# Designing a minibinder for uracil-DNA glycosylase

A leucine on a loop is the landmark of this site on uracil-DNA glycosylase from Lysinibacillus sphaericus, an enzyme that removes uracil from DNA. The starting 63-residue minibinder surrounds that leucine with side chains from its first two helices. All structures and changes in binding described here are predictions, not measurements.

Target sequence: MKQVFPNDWQEILADELEKTYYHTLRQFIANEYSTQTIYPPMQDVMNAFYTTAYQDVKVIILGQDPYHGPNQAHGLSFSVKPGIPHPPSLRNMLQELQDDLGCPIPQDGTLTKWAEQGVMLLNTVLTVRAGQANSHKDQGWEQFTDAVIDKLAAREEPLIFVLWGKPAQRKKQLICKHATPHVILEAPHPSPLSAYRGFFGSKPYSKINQQLVEWDKRPIDWCLA

Starting binder: RNEEVERLLKVAKKYFRENISKMSKIERKMFLGEFLKMVGAVVSDEEIEKNYPEVKELVEKYM

Structure prediction before any mutation:
């Protein structure tokens, strides 16, 4: 079997990587990279898995698909490469971080420091054509990322699932079919298209840290500056 | 028509009316990208083309 992940995700997802739909997905994605401009760069597609090992995950924040502009996406949901202006949703996330915990607004919108502390920043679709939001929807990524969520939810140790907006919130059924008492934090999506309906004031960062402390786990250092 | 798409259109139009003078070109493109992503989570591209010409009109006006 080809090694996709350099960490424990390889063993956890071994059976999934052998399924027919996954092979079909890989062929589709390979053809897309050879004939189209696809984001993120191929080497970054699995960056959420590289950066947060299965055993290290404490928190999962779901995104939808990657940013479709040049130099934005690097394989972590909501995160942008250094030097890129903060997209509207990320700007609102960072404003809430300041209001919630007093963190300064960082110049760079790169969220790698969260992922290195056990915050898995997972998009449900991992690739996209340049300029074409949702263009890789329904090609098999959702089945793959549902399997990832299922493996996380099957853990005996409880995790925190952050579900912003209705598409992410539909994953509650997949999470809740497991006996483990996971914590689910829900709010409207951070986009300006929905954030004023209750994302602002939802205080996700302090709530996550309070829950981690209740479980005798190290809280996340959310400040990026 | 779908109520969530109608709501997204109303919010996006209001957002542009209130903020367009302060938005750079890249900021407009990023916001429109989020708009299209959210609309596409609710309805197919074919349905947008057939039943929601306002989506294309909004993109063309501000892109």
């Amino acid at each position: 079997m080809k090694q996709v992940f350099p960490n424990d995700w390889q063993e956890i997802l071994a059976d999934e990587l052998e399924k027919t739909y996954y092979h079909t997905l890989r062929q589709f994605i390979a053809n897309e990279y050879s004939t189209q401009t696809i984001y993120p760069p191929m080497q970054d597609v699995m960056n959420a898995f590289y950066t947060t090992a299965y055993q290290d995950v404490k928190v999962i924040i779901l995104g939808q698909d990657p940013y479709h502009g040049p130099n934005q996406a690097h394989g972590l949901s909501f995160s942008v490469k250094p030097g890129i202006p903060h997209p509207p949703s990320l700007r609102n996330m960072l404003q809430e971080l300041q209001d919630d915990l007093g963190c300064p607004i960082p110049q760079d919108g790169t969220l790698t420091k969260w992922a290195e502390q056990g915050v898995m920043l997972l998009n449900t679709v991992l690739t996209v054509r340049a300029g074409q939001a949702n263009s890789h929807k329904d090609q098999g990524w959702e089945q793959f990322t549902d399997a990832v969520i299922d493996k996380l939810a099957a853990r005996e140790e409880p995790l925190i699932f952050v579900l912003w907006g209705k598409p992410a919130q539909r994953k509650k059924q997949l999470i809740c079919k497991h006996a483990t008492p996971h914590v689910i934090l829900e709010a409207p999506h951070p986009s300006p298209l929905s954030a004023y309906r209750g994302f602002f004031g939802s205080k996700p960062y302090s709530k996550i840290n309070q829950q981690l402390v209740e479980w005798d786990k190290r809280p996340i250092d959310w400040c990026l500056a | 028509r779908n109520e969530e798409v109608e709501r997204l259109l109303k919010v996006a139009k209001k957002y542009f009316r209130e903020n367009i003078s302060k938005m750079s070109k890249i900021e407009r493109k990023m916001f429109l990208g989020e708009f299209l992503k959210m609309v596409g989570a609710v309805v197919s591209d074919e349905e947008i083309e057939k039943n929601y010409p306002e989506v294309k009109e909004l993109v063309e006006k501000y892109m």

Each candidate is built on the running best and compared with it. Substituted residues always belong to the binder, and the residues they touch belong to the target.

## Around target Leu193 and Lys137

Q: Binder Val11 rests on target Leu193, the landmark leucine, while Ala41 only grazes the target. Is the candidate with Val11Ala and Ala41Gly predicted to bind more tightly or more loosely?

A: Slightly more loosely, so the starting design stays. Ala11 still meets Leu193, and the Gly41 backbone hydrogen-bonds to Arg170, but binder Ile26 leaves Pro85. The effects of the two substitutions cannot be separated here.

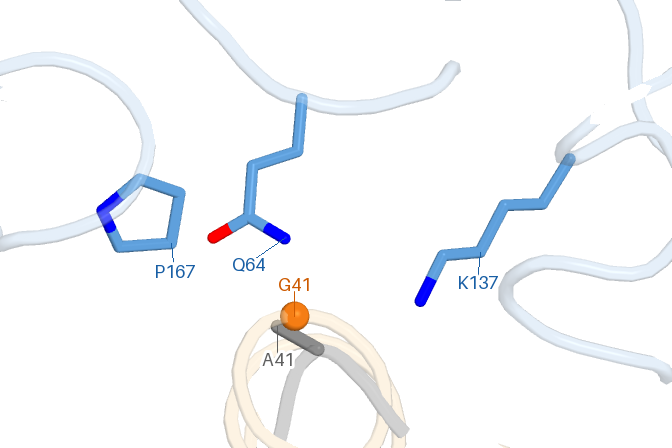
Ala41Gly, with the old side chain in gray, the new residue in orange, and target Gln64, Lys137 and Pro167 in blue. Here and below, any dashes link polar atoms that lie close in one sampled model; the text counts only contacts that most of the models share.

Q: The backbone of binder Gly40 hydrogen-bonds to Lys137. Would Gly40Ala disrupt binding?

A: Yes, predicted binding weakens, and glycine stays. Ala40 keeps the bond and touches Asn134. Elsewhere, binder Asp45 gains a salt bridge to Lys137 and Ile26 loses Pro85. These contacts do not clearly explain the decline.

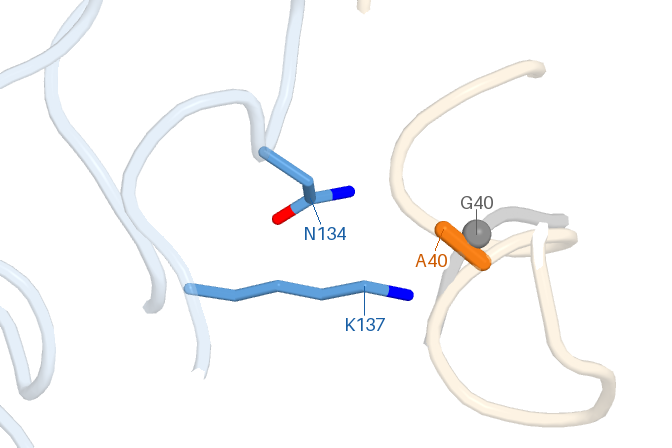
Gly40Ala beside target Asn134 and Lys137.

## Helix 2 and the target's proline-rich stretch

Q: Binder Met30 lies across Pro85, Pro87 and Pro88. Briefly, what does Met30Trp do to binding?

A: It greatly impairs predicted binding and is dropped. No reliable bound arrangement emerges. Perhaps the rigid indole cannot fit where flexible methionine does.

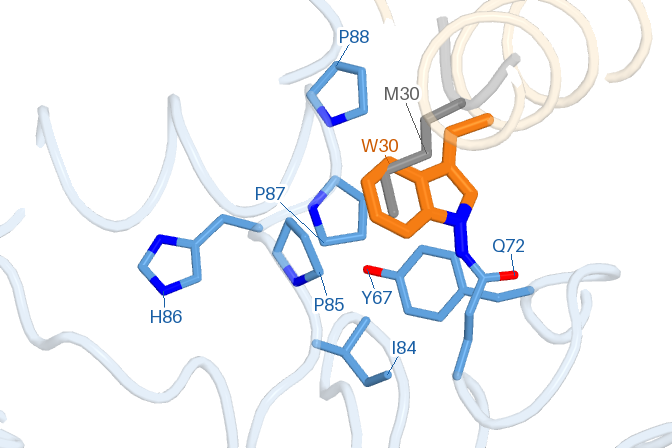
Met30Trp with target Tyr67, Gln72 and Ile84 through Pro88.

Q: Binder Arg7 lies against the like-charged Arg197, Val11 against Leu193 and Ile26 against Pro85, while Glu34 hydrogen-bonds to Ser89 and Ser191. Do Arg7Glu, Val11Phe, Ile26Val and Glu34Tyr make a stronger binder or a weaker one?

A: A far weaker one in the prediction, and the set is discarded. Its placement is too uncertain to give contacts. Losing the glutamate's hydrogen bonds is one possible cause.

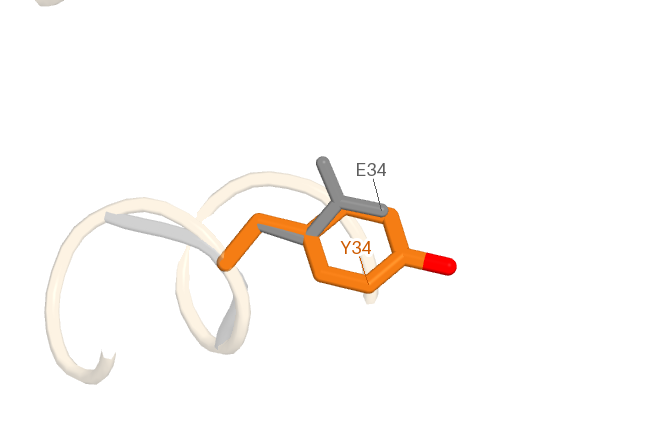
A close-up of Glu34Tyr.

Q: Binder Gly33 scarcely reaches His68 and Ala133. With Gly33Ala, does the binder become less sticky?

A: No, it is predicted to be about equally sticky, and the running best stands. The new methyl meets His68, and binder Glu27 forms a salt bridge with Arg91. There seems to be room for alanine, but little reward.

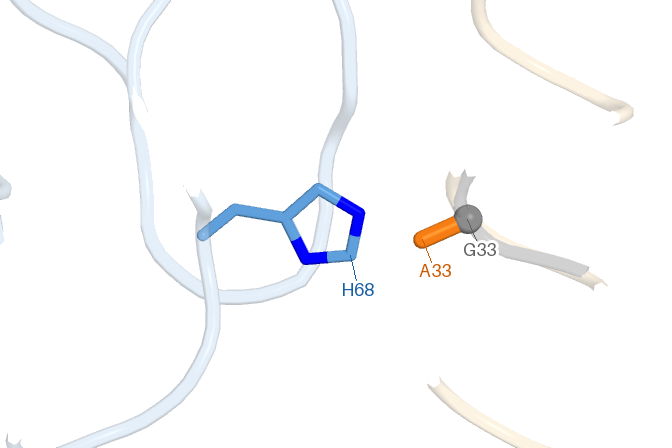
Gly33Ala beside target His68.

Q: Binder Val11 and Met38 touch Leu193, Glu34 bonds to Ser89 and Ser191, and Lys37 forms a salt bridge with Asp65. Is binding tighter or looser with Val11Leu, Glu34Leu, Lys37Asn and Met38Leu?

A: Predicted binding is much looser, with no dependable placement, and nothing is kept. Leucine cannot make the glutamate's hydrogen bonds, and asparagine lacks lysine's charge and reach, so lost polar anchoring is a plausible reason.

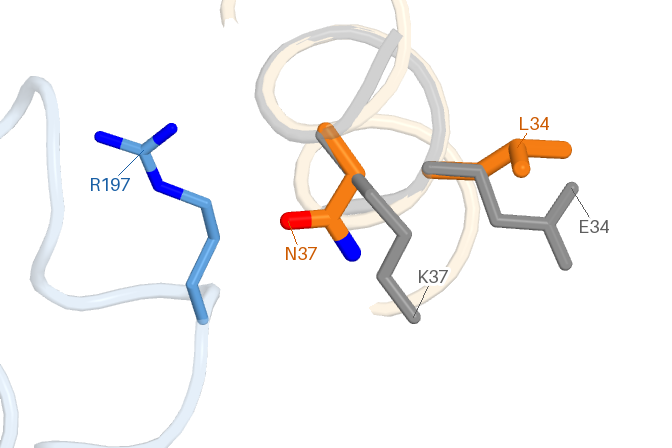
Lys37Asn and Glu34Leu, shown with target Arg197.

## The far end of helix 2

Q: Binder Ile26 touches Pro85, Met38 touches Leu193, Gly40 bonds to Lys137, and Val42 has no steady partner. Would Ile26Glu, Met38Glu, Gly40Ala and Val42Thr disrupt binding?

A: Yes, modelled binding suffers badly, and the set is dropped. Glu38 hydrogen-bonds to Ser194, but the Pro85 contact at position 26 and the Lys137 bond disappear. Binder Glu34 and Lys37 also lose some contacts, suggesting that the helix sits less well.

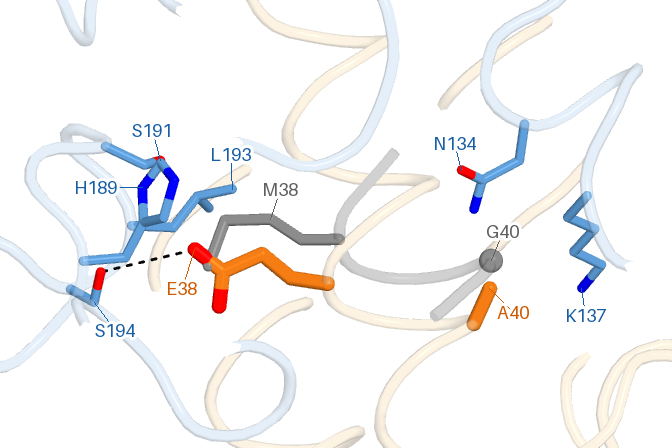
Met38Glu and Gly40Ala with target Asn134, Lys137, Leu193 and Ser194.

Q: Binder Lys13 makes no lasting target contact, and Ala41 only brushes the surface. Briefly, how do Lys13Arg and Ala41Gly affect binding?

A: They have essentially no predicted effect and are not kept. Arg13 stays off the target. Gly41 again bonds to Arg170 while binder Ile26 loses Pro85, so gains and losses may cancel.

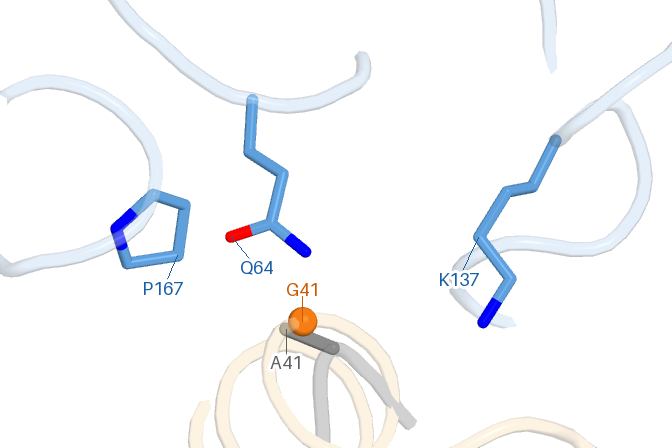
Ala41Gly with target Gln64, Lys137 and Pro167.

Q: Binder Met38 leans on Leu193, whereas Phe16, Val42 and Asp45 have no steady target partners. Do Phe16Leu, Met38Leu, Val42Phe and Asp45Gln give a stronger binder or a weaker one?

A: A stronger one in the prediction, and all four enter the running best. Leu38 touches both His189 and Leu193, and Phe42 reaches Lys166 and Pro167. Binder Glu4 gains a salt bridge to Lys166, while Leu16 and Gln45 stay off the target. Broader nonpolar packing probably helps, though no single substitution can take the credit.

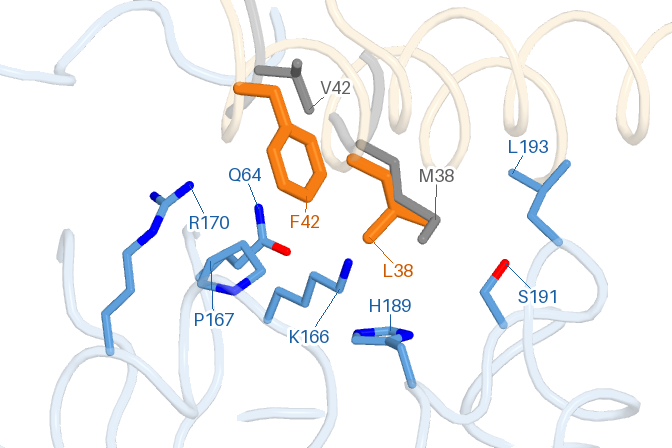
Met38Leu and Val42Phe with target Lys166, Pro167, His189 and Leu193.

## The shared face of helices 1 and 2

Q: Binder Met30 still spans Pro85, Pro87 and Pro88. Does Met30Ile make the binder less sticky?

A: Yes, far less sticky as computed, so methionine stays. Ile30 keeps Pro87 and Pro88 but misses Pro85. Binder Phe31 loses Pro192, and Glu34 loses its bond to Ser191. As tryptophan also fares poorly, this surface seems to suit a long, flexible, unbranched side chain.

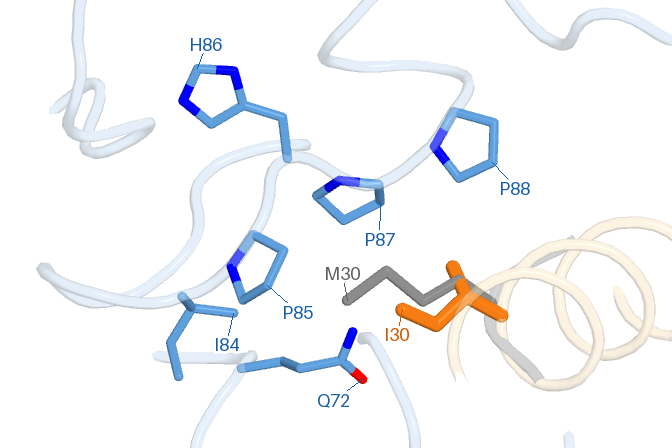
Met30Ile with target Gln72 and Ile84 through Pro88.

Q: Binder Val11 sits against Leu193. Is the candidate with Val11Ala alone a tighter or a looser binder than the running best?

A: Slightly tighter by prediction, and it is carried forward. Ala11 keeps the same partner, so the contacts do not explain the gain. Alanine's preference for helices may help, although it brought no gain alongside Ala41Gly in the starting design.

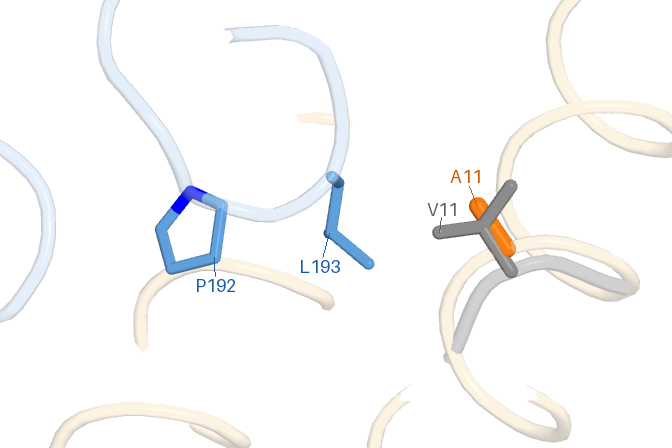
Val11Ala beside target Pro192 and Leu193.

Q: Binder Leu8 touches Leu193, Leu38 touches His189 and Leu193, Gly40 bonds to Lys137, and Val43 sits in a loop without a steady partner. Would Leu8Met, Leu38Glu, Gly40Leu and Val43Glu disrupt binding?

A: No, predicted binding looks undisturbed, and the running best stands. Met8 and Glu38 both touch Leu193. Glu38 trades His189 for a hydrogen bond to Ser191, and Leu40 trades the Lys137 bond for contact with Ala133 and Asn134. These exchanges may balance.

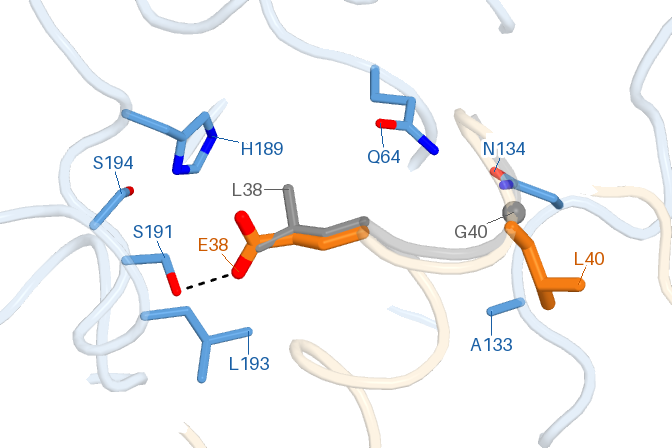
Leu38Glu and Gly40Leu with target Ala133, Asn134, Ser191 and Leu193.

Q: Binder Glu27 pairs with Arg91, Gly33 grazes His68, Phe35 meets Leu193, and Leu38 meets His189 and Leu193. Briefly, what do Glu27Asp, Gly33Leu, Phe35Tyr and Leu38Thr do to binding?

A: They sharply impair predicted binding and are discarded. Asp27 and Tyr35 keep their partners and Leu33 rests on His68, but Thr38 loses His189. Binder Gly40 and Ala41 lose Lys137 and Pro167, respectively. Added bulk at 33 or a shorter side chain at 38 may shift the helix.

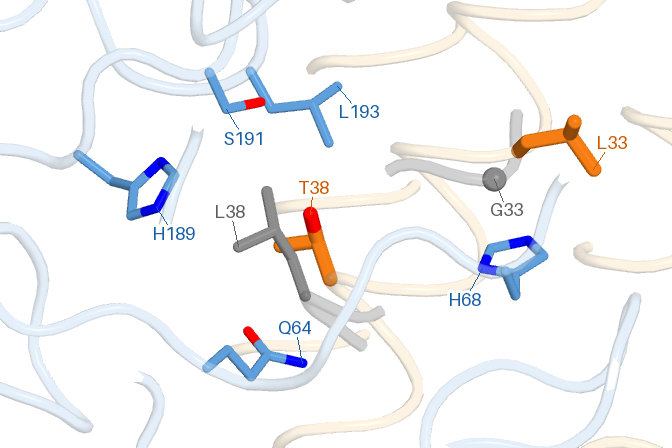
Leu38Thr and Gly33Leu with target His68, His189 and Leu193.

Q: Binder Met30 covers the prolines, Glu34 bonds to Ser89, Lys37 pairs with Asp65, and Leu38 touches His189 and Leu193. Do Met30Tyr, Glu34Phe, Lys37Trp and Leu38Tyr make a stronger binder or a weaker one?

A: A weaker one as modelled, and it is not kept. The binder moves to another surface, where the new rings meet target residues including Val4, Arg26, Met42 and Tyr50. An aromatic face probably no longer matches the original site's polar groups.

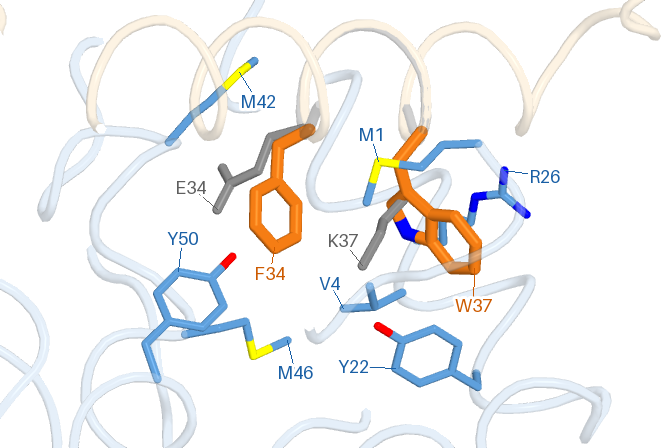
Lys37Trp and Glu34Phe with target Val4, Tyr22, Arg26, Met42 and Tyr50.

## Behind and beside the binding face

Q: Binder Leu9 in helix 1 and Leu58 in helix 4 make no steady target contact. With Leu9Ile and Leu58Ile, does the binder become less sticky?

A: No, it is predicted to be slightly stickier, and both are kept. Neither isoleucine engages the target, so the contacts offer no explanation.

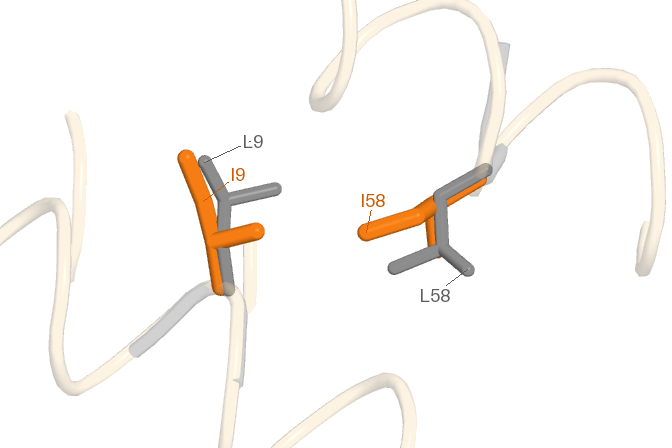
A close-up of Leu9Ile and Leu58Ile.

Q: Binder Glu4 pairs with Lys166, Leu8 touches Leu193, Phe31 covers Pro192 and Leu193, and the Leu36 backbone bonds to Asn134. Is binding tighter or looser with Glu4Trp, Leu8Ile, Phe31Val and Leu36Phe?

A: Much looser in the prediction, and the set is dropped. Phe36 keeps the backbone bond, but Trp4 touches Lys166 without a salt bridge. Ile8 leaves Leu193, and Val31 reaches only Pro88. Binder Ala12 and Tyr15 now meet Leu193, apparently without making up for those losses.

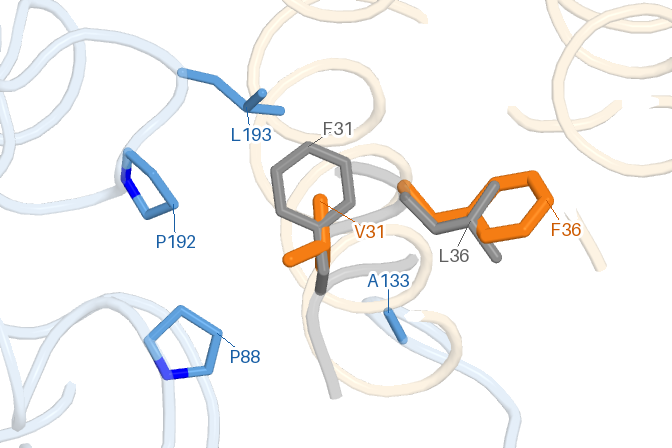
Phe31Val and Leu36Phe with target Pro88, Ala133, Pro192 and Leu193.

## The whole interface

The best design carries Leu9Ile, Val11Ala, Phe16Leu, Met38Leu, Val42Phe, Asp45Gln and Leu58Ile. It is predicted to bind far better than the start, with a confidently modelled interface.

Final binder: RNEEVERLIKAAKKYLRENISKMSKIERKMFLGEFLKLVGAFVSQEEIEKNYPEVKEIVEKYM

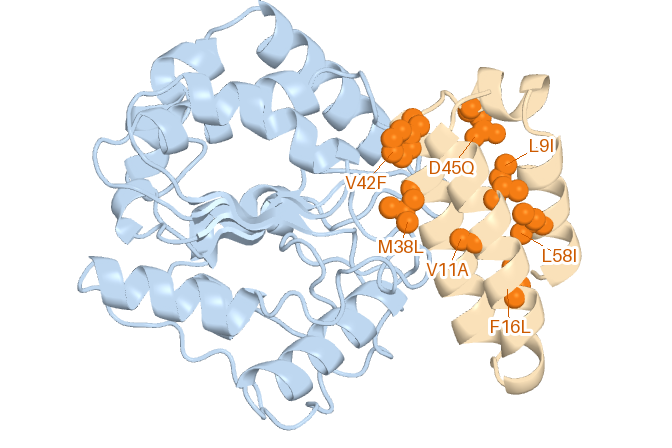
The final complex, with the target in pale blue, the binder in pale orange and the substituted side chains as orange spheres.

The predictions favor a nonpolar surround for target Leu193, built from binder Leu8, Ala11, Phe31, Phe35 and Leu38, with flexible Met30 across the target's prolines. Polar anchors complete the face: an acidic side chain at 34 for target Ser89 and a long basic one at 37 for Asp65. At the edge, the favored design sets aromatic Phe42 against Lys166 and Pro167, pairs Glu4 with Lys166, and uses the backbones of Leu36 and Gly40 to bond to Asn134 and Lys137.

The clearest things to avoid are tryptophan or isoleucine at 30 and, less severely, alanine at 40, each of which lowers predicted binding on its own. Replacing Phe31, Glu34 or Lys37 also looks risky, though that evidence comes only from combined substitutions.